Side-chain replacements in a nanobody designed against a bacterial DsrE family protein

Target sequence: MDGQHLHILWTNADPVVFDKMVLMYAVNSLVRGWWEKVTVILWGETSRLAAADPAVKERIVLAMEQGVKFSACITCAKELGVEQALRDMGLEVISWGPPLTELLKTRAPLLTV

Starting nanobody (VHH) sequence: EVQLVESGGGVVQPGRSLRLSCAASGFTISEYSMHWVRQAPGKGLEWIGNIRYRAITNYNPSLKSLVTISRDDSTNTLYLQMNSLRAEDTAIYYCARFDTGTLRLAYWGKGTLVTVSS

Predicted complex (target, then binder):
Amino acid sequence: MDGQHLHILWTNADPVVFDKMVLMYAVNSLVRGWWEKVTVILWGETSRLAAADPAVKERIVLAMEQGVKFSACITCAKELGVEQALRDMGLEVISWGPPLTELLKTRAPLLTV
Amino acid sequence: EVQLVESGGGVVQPGRSLRLSCAASGFTISEYSMHWVRQAPGKGLEWIGNIRYRAITNYNPSLKSLVTISRDDSTNTLYLQMNSLRAEDTAIYYCARFDTGTLRLAYWGKGTLVTVSS
Repeated sequence: MDGQHLHILWTNADPVVFDKMVLMYAVNSLVRGWWEKVTVILWGETSRLAAADPAVKERIVLAMEQGVKFSACITCAKELGVEQALRDMGLEVISWGPPLTELLKTRAPLLTV
Repeated sequence: EVQLVESGGGVVQPGRSLRLSCAASGFTISEYSMHWVRQAPGKGLEWIGNIRYRAITNYNPSLKSLVTISRDDSTNTLYLQMNSLRAEDTAIYYCARFDTGTLRLAYWGKGTLVTVSS
């Protein structure tokens, strides 16, 4: 399970980085079967980007339709005032401190962008 | 050249089941993410679901209990099984192929009309 589940910690809020790297790899790697599961973690300015930018929202919905999971850190989302907007889009919003720590300690597949 | 031809639409009574087909040519459907999308009169497009590599399926949560997507690789044909049809399922049903370069549904059939009416 863990070896076939990629997590992408997405912190770079440049929309081109999102579209041309994060989204491109997350969607294609899942669709082509390179990973069994892909989770994109929103932490920091990317939570605001996802909540505010209509083009980014549309691309996230498209990726979720392909089976990519999107999950935002709840503390960051609350402090940025975007928690409800992210939940309304269908994103998971949870505490990511402990799960990220576990990923790091177990050396699970984790890509930071 | 890529072609997608839907069939199996028609008039059907509420509560009945219907299976739609999408015959694909010019490519091998098992190598792509294949989708069903519908458009009810006066409404926008509504995504139904897909089937992709290793026959993994994903469904619109609001339709998940009512539909099943499958394919037959030997005939290069995609299927949509719809159960317990309701008047609100009246729509044009399209099959489409996902394009990994643009991350959009790039190739579409002409659609097949399903009318659910007593």

The site is largely helical. It combines hydrophobic target residues (Leu23, Met24, Val27, Leu30, Val31, Leu62) with polar and charged ones (Asn28, Arg32, Arg59, Glu65, Gln66), together with loop residues Gly33, Glu36 and Gly67. Numbering is sequential along each chain and follows no antibody scheme. All structures and outcomes are computational predictions, untested by experiment. Each mutant is made from, and compared with, the parent sequence, meaning the best design so far.

(1) Leu103 to Lys, in CDR3, is a heavy loss for predicted binding. The leucine rests against target Leu23, Met24, Val27 and Arg59, and its backbone hydrogen-bonds to Arg59. The mutant cannot be placed reliably, probably because a positive charge suits neither the hydrophobic patch nor the nearby arginine.

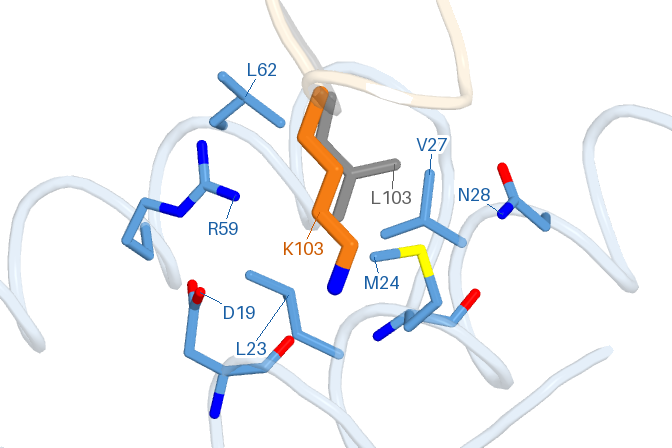
Leu103 to Lys, overlaid on the parent pose near target Leu23, Met24, Val27 and Arg59, with the old side chain gray, the new one orange and target residues blue. Here and below, any dashes link polar atoms that lie close in one sampled model; the text counts only contacts that most of the models share.

(2) Arg52 to Tyr, in CDR2, has a strongly unfavorable predicted effect. The arginine lies against target Leu30 and hydrogen-bonds to its backbone. No dependable complex emerges with tyrosine, whose rigid ring may be unable to reproduce that reach.

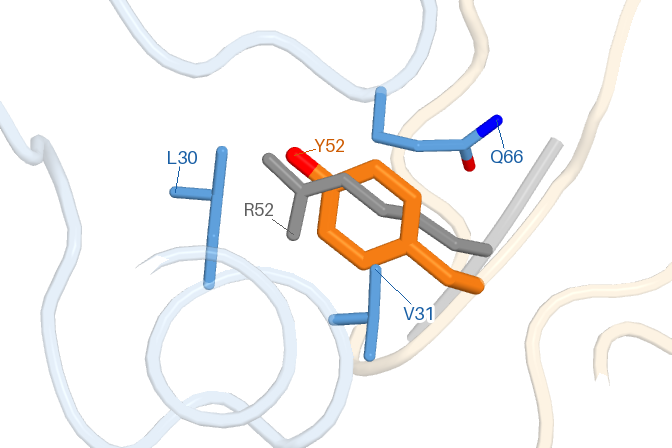
Arg52 to Tyr beside target Leu30, Val31 and Gln66.

(3) With Leu103 to Trp, modelled affinity worsens sharply. Leucine's fit against target Leu23, Met24 and Val27 gives way to an uncertain binding mode. Hydrophobicity alone appears insufficient, and the indole is probably too large.

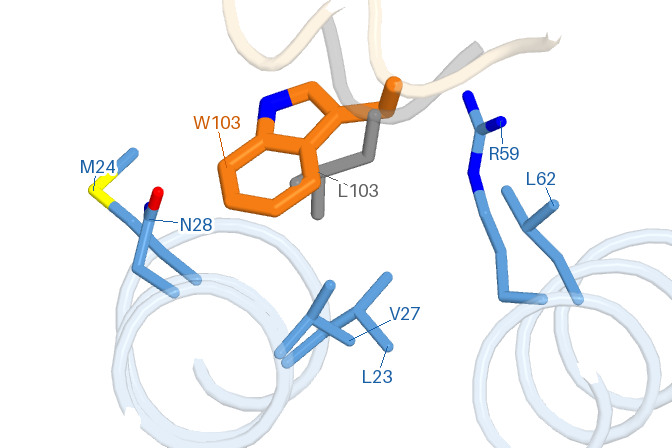
Leu103 to Trp beside target Leu23, Met24, Val27 and Arg59.

(4) Asn58 to Ser, in CDR2, counts as a loss for predicted binding. The asparagine only grazes target Glu65, Gln66 and Gly67, yet the mutant has no well-defined position on the target. Such marginal contacts do not explain the result.

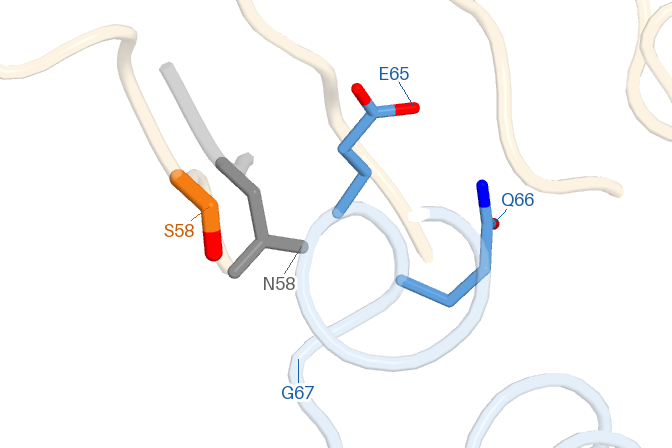
Asn58 to Ser near target Glu65, Gln66 and Gly67.

(5) Ser33 to Arg, in CDR1, is predicted to be highly unfavorable for binding. The small serine hydrogen-bonds to target Gln66, whereas arginine yields no reliable complex. Its much longer side chain plausibly crowds this part of the interface.

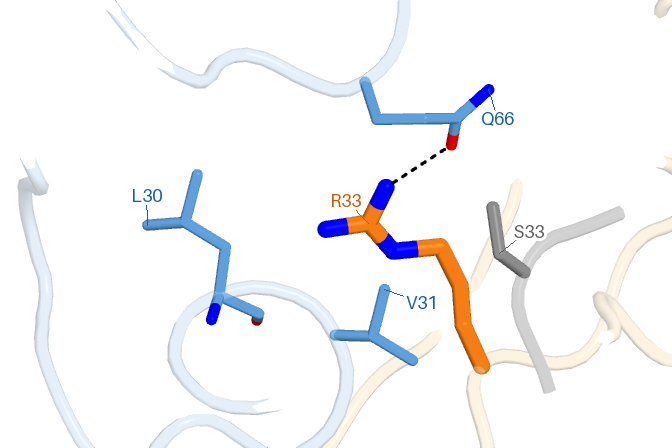
Ser33 to Arg beside target Leu30, Val31 and Gln66.

(6) With Phe98 to Arg, in CDR3, computed affinity falls. The phenyl ring sits against target Val27, Leu62 and Gln66, while the mutant's placement is uncertain. Burying a charge beside nonpolar side chains is a likely cost.

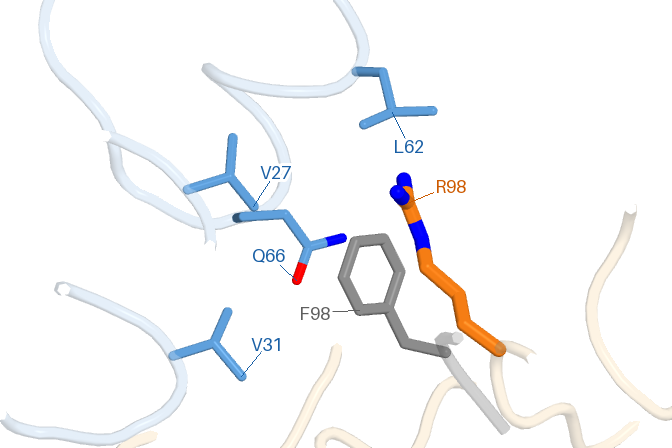
Phe98 to Arg, overlaid on the parent pose near target Val27, Val31, Leu62 and Gln66.

(7) Tyr53 to Arg, in CDR2, is a gain for predicted binding. Tyrosine contacts target Arg32 and Gly33, and arginine retains only the contact with Arg32. This does not explain the gain, particularly as it brings like charges together. Arg53 enters the parent sequence.

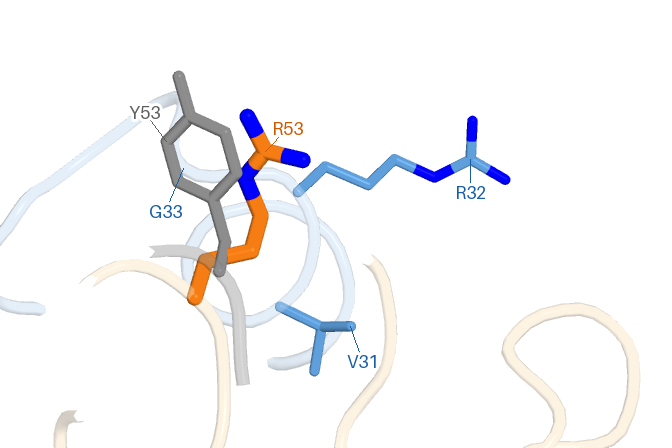
Tyr53 to Arg beside target Val31, Arg32 and Gly33.

(8) His35 to Gln, in CDR1, has a favorable predicted effect on binding. Both residues hydrogen-bond to target Gln66, but the flexible amide may do so with better geometry than the imidazole ring. Gln35 is carried forward with Arg53.

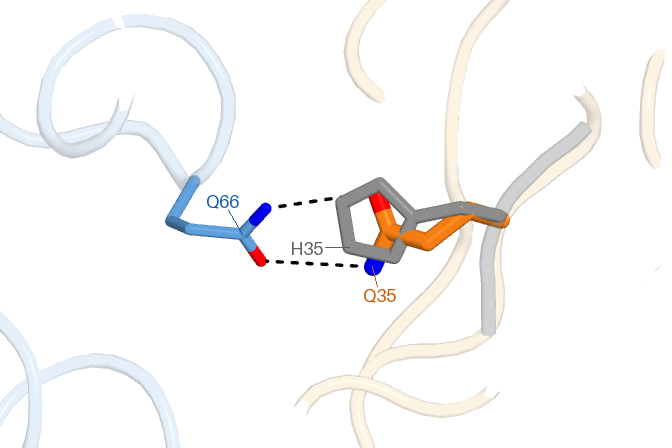
His35 to Gln beside target Gln66.

(9) With Phe98 to Ile, modelled affinity is roughly maintained. Isoleucine still meets target Gln66 but gives up the ring's contacts with Val27 and Leu62, which therefore seem dispensable. The parent sequence keeps Phe98.

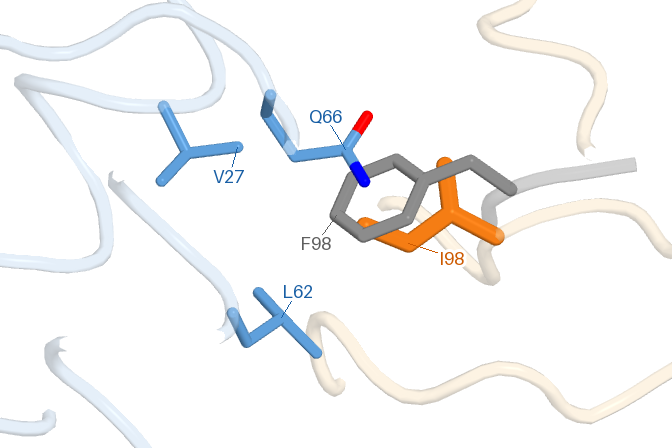
Phe98 to Ile near target Val27, Leu62 and Gln66.

(10) Phe98 to Gln is a large loss for predicted binding. The ring's packing against target Val27, Leu62 and Gln66 is removed, and no credible arrangement replaces it. Since isoleucine is tolerated and arginine is not, polarity is a likelier cause than the missing aromatic ring.

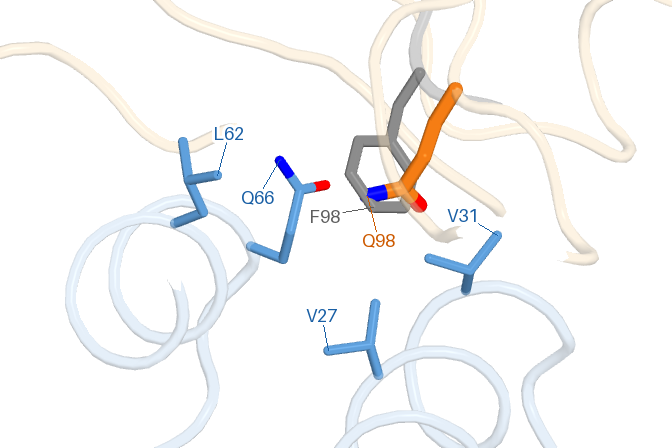
Phe98 to Gln near target Val27, Val31, Leu62 and Gln66.

(11) Phe98 to Ile together with Leu103 to Ile has a favorable effect on predicted binding. Ile98 again keeps only the contact with target Gln66. Ile103, like the leucine, lies against target Leu23, Met24 and Val27 and makes a backbone hydrogen bond to Arg59. Because Ile98 alone is neutral in mutant 9, the gain appears to need Ile103, alone or in concert with Ile98. Its branching may fit the patch better, although its partners are unchanged. Both replacements join the parent sequence.

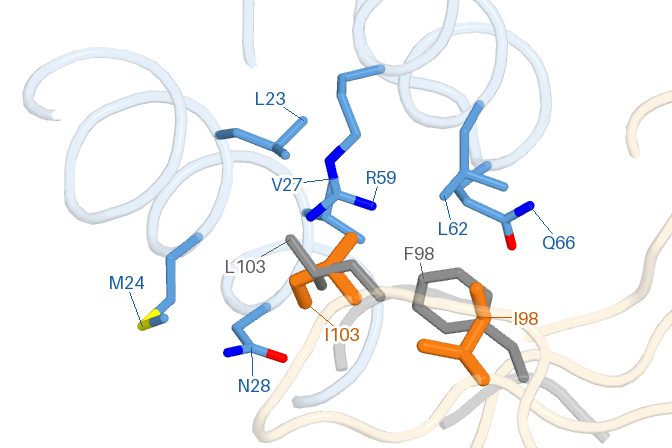
Phe98 to Ile and Leu103 to Ile among target Leu23, Met24, Val27, Arg59, Leu62 and Gln66.

(12) With Thr100 to Asp and Ile103 to Gly, both in CDR3, expected affinity drops steeply. Thr100 hydrogen-bonds to target Arg32 and, through its own backbone, to Asn28, while Ile103 covers the hydrophobic patch. The mutant has no reliable placement. Glycine removes that cover and may loosen the loop, but the effects of the two replacements cannot be separated.

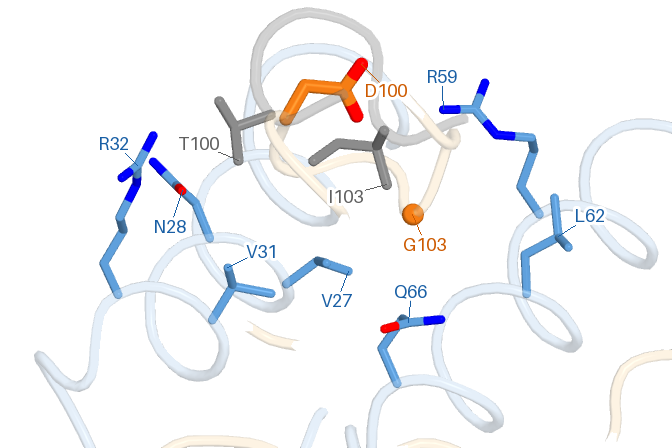
Thr100 to Asp and Ile103 to Gly near target Val27, Asn28, Arg32 and Arg59.

(13) Arg52 to Tyr, made in the current parent sequence, is a severe loss for predicted binding. Here the arginine rests on target Leu30 and hydrogen-bonds to the backbone of Gln66. As in mutant 2, tyrosine leaves the complex poorly defined, suggesting that a long, flexible hydrogen-bond donor matters in both backgrounds.

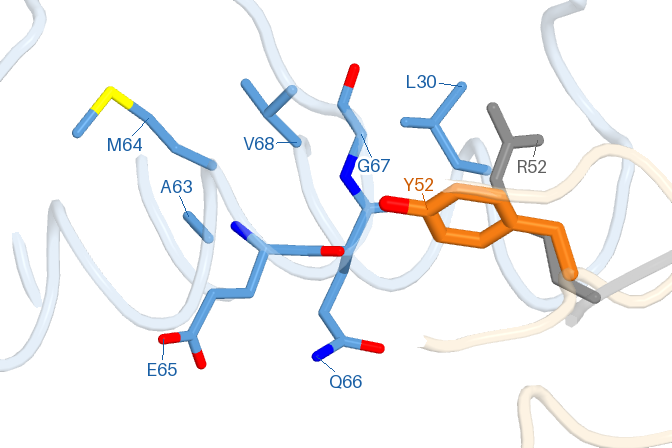
Arg52 to Tyr, overlaid on the parent pose near target Leu30, Glu65, Gln66 and Gly67.

(14) Ser33 to Ala is essentially neutral for predicted binding. The hydrogen bond to target Gln66 disappears, and alanine merely brushes Val31 and Gln66. Taken with mutant 5, this suggests that small size matters more than the hydroxyl. Ser33 is retained.

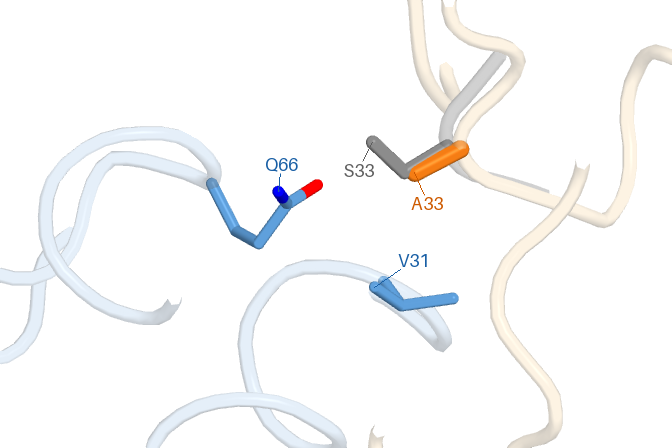
Ser33 to Ala beside target Val31 and Gln66.

(15) With Ile98 to Arg, computed affinity worsens greatly. Isoleucine sits against target Gln66, whereas arginine produces no trustworthy complex. As with mutants 6 and 10, the position appears to call for a nonpolar side chain.

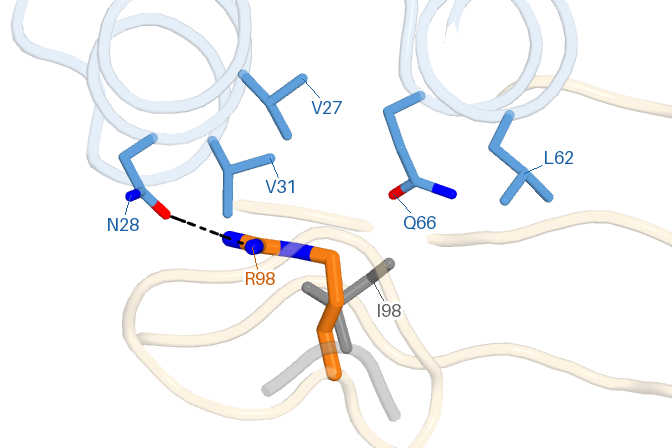
Ile98 to Arg near target Val27, Val31, Leu62 and Gln66.

(16) Gln35 to His, which restores the starting residue, is a major loss for predicted binding. Either residue hydrogen-bonds to target Gln66, so the contacts do not account for the difference. The direction agrees with mutant 8, and the larger effect may reflect the altered CDR3. Gln35 stays.

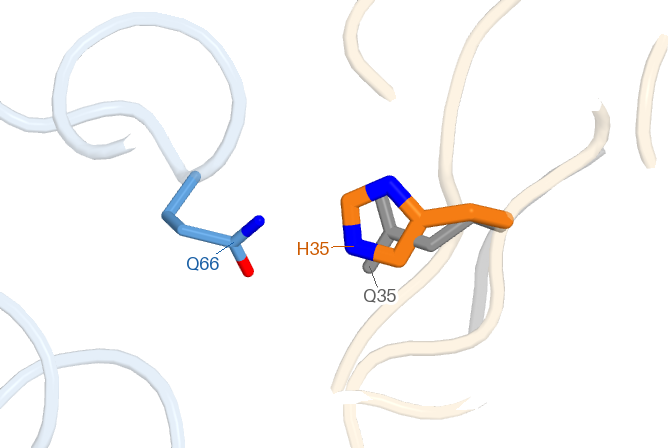
Gln35 to His beside target Gln66.

The best design overall is mutant 11, which carries Tyr53 to Arg, His35 to Gln, Phe98 to Ile and Leu103 to Ile. It is predicted to bind far better than the starting nanobody, and its interface is modelled with confidence.

Final sequence: EVQLVESGGGVVQPGRSLRLSCAASGFTISEYSMQWVRQAPGKGLEWIGNIRRRAITNYNPSLKSLVTISRDDSTNTLYLQMNSLRAEDTAIYYCARIDTGTIRLAYWGKGTLVTVSS

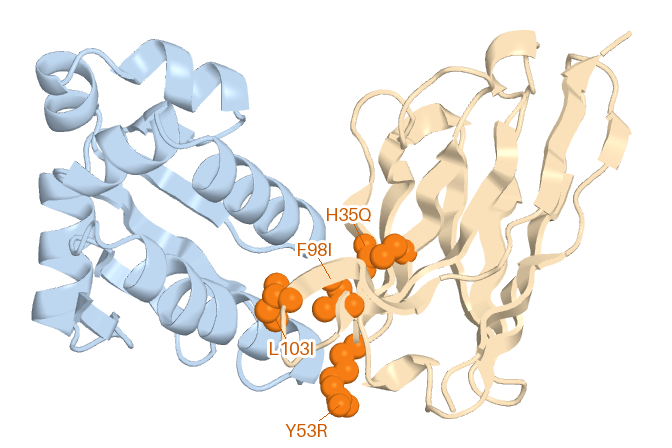
The final complex, with the target pale blue, the binder pale orange and side chains that differ from the start as orange spheres.

Against this target, the predictions favor a binder with nonpolar side chains at CDR3 positions 98 and 103. Position 103 needs a medium aliphatic residue against target Leu23, Met24 and Val27, and position 98 accepts phenylalanine or isoleucine. Isoleucine at both is the best pairing tried. Target Gln66 is a focus for hydrogen bonds, made by binder Ser33, Gln35 and Asn50. Glutamine is preferred at 35, while a small residue appears sufficient at 33.

Arginine is favored at binder positions 52 and 53. In the final model, Arg52 spans target Leu30 and the Gln66 backbone, and Arg53 hydrogen-bonds to the backbone of target Val31 and Arg32. Binder Arg54 forms a salt bridge with target Glu36, binder Trp47 lies against Glu65, and binder Thr100 and Thr102 hydrogen-bond to the Asn28, Arg32 and Arg59 region, though none of these is varied on its own.

The predictions argue against lysine or tryptophan at binder position 103, arginine or glutamine at 98, arginine at 33, histidine at 35, tyrosine at 52, serine at 58, and the combination of Asp100 with Gly103.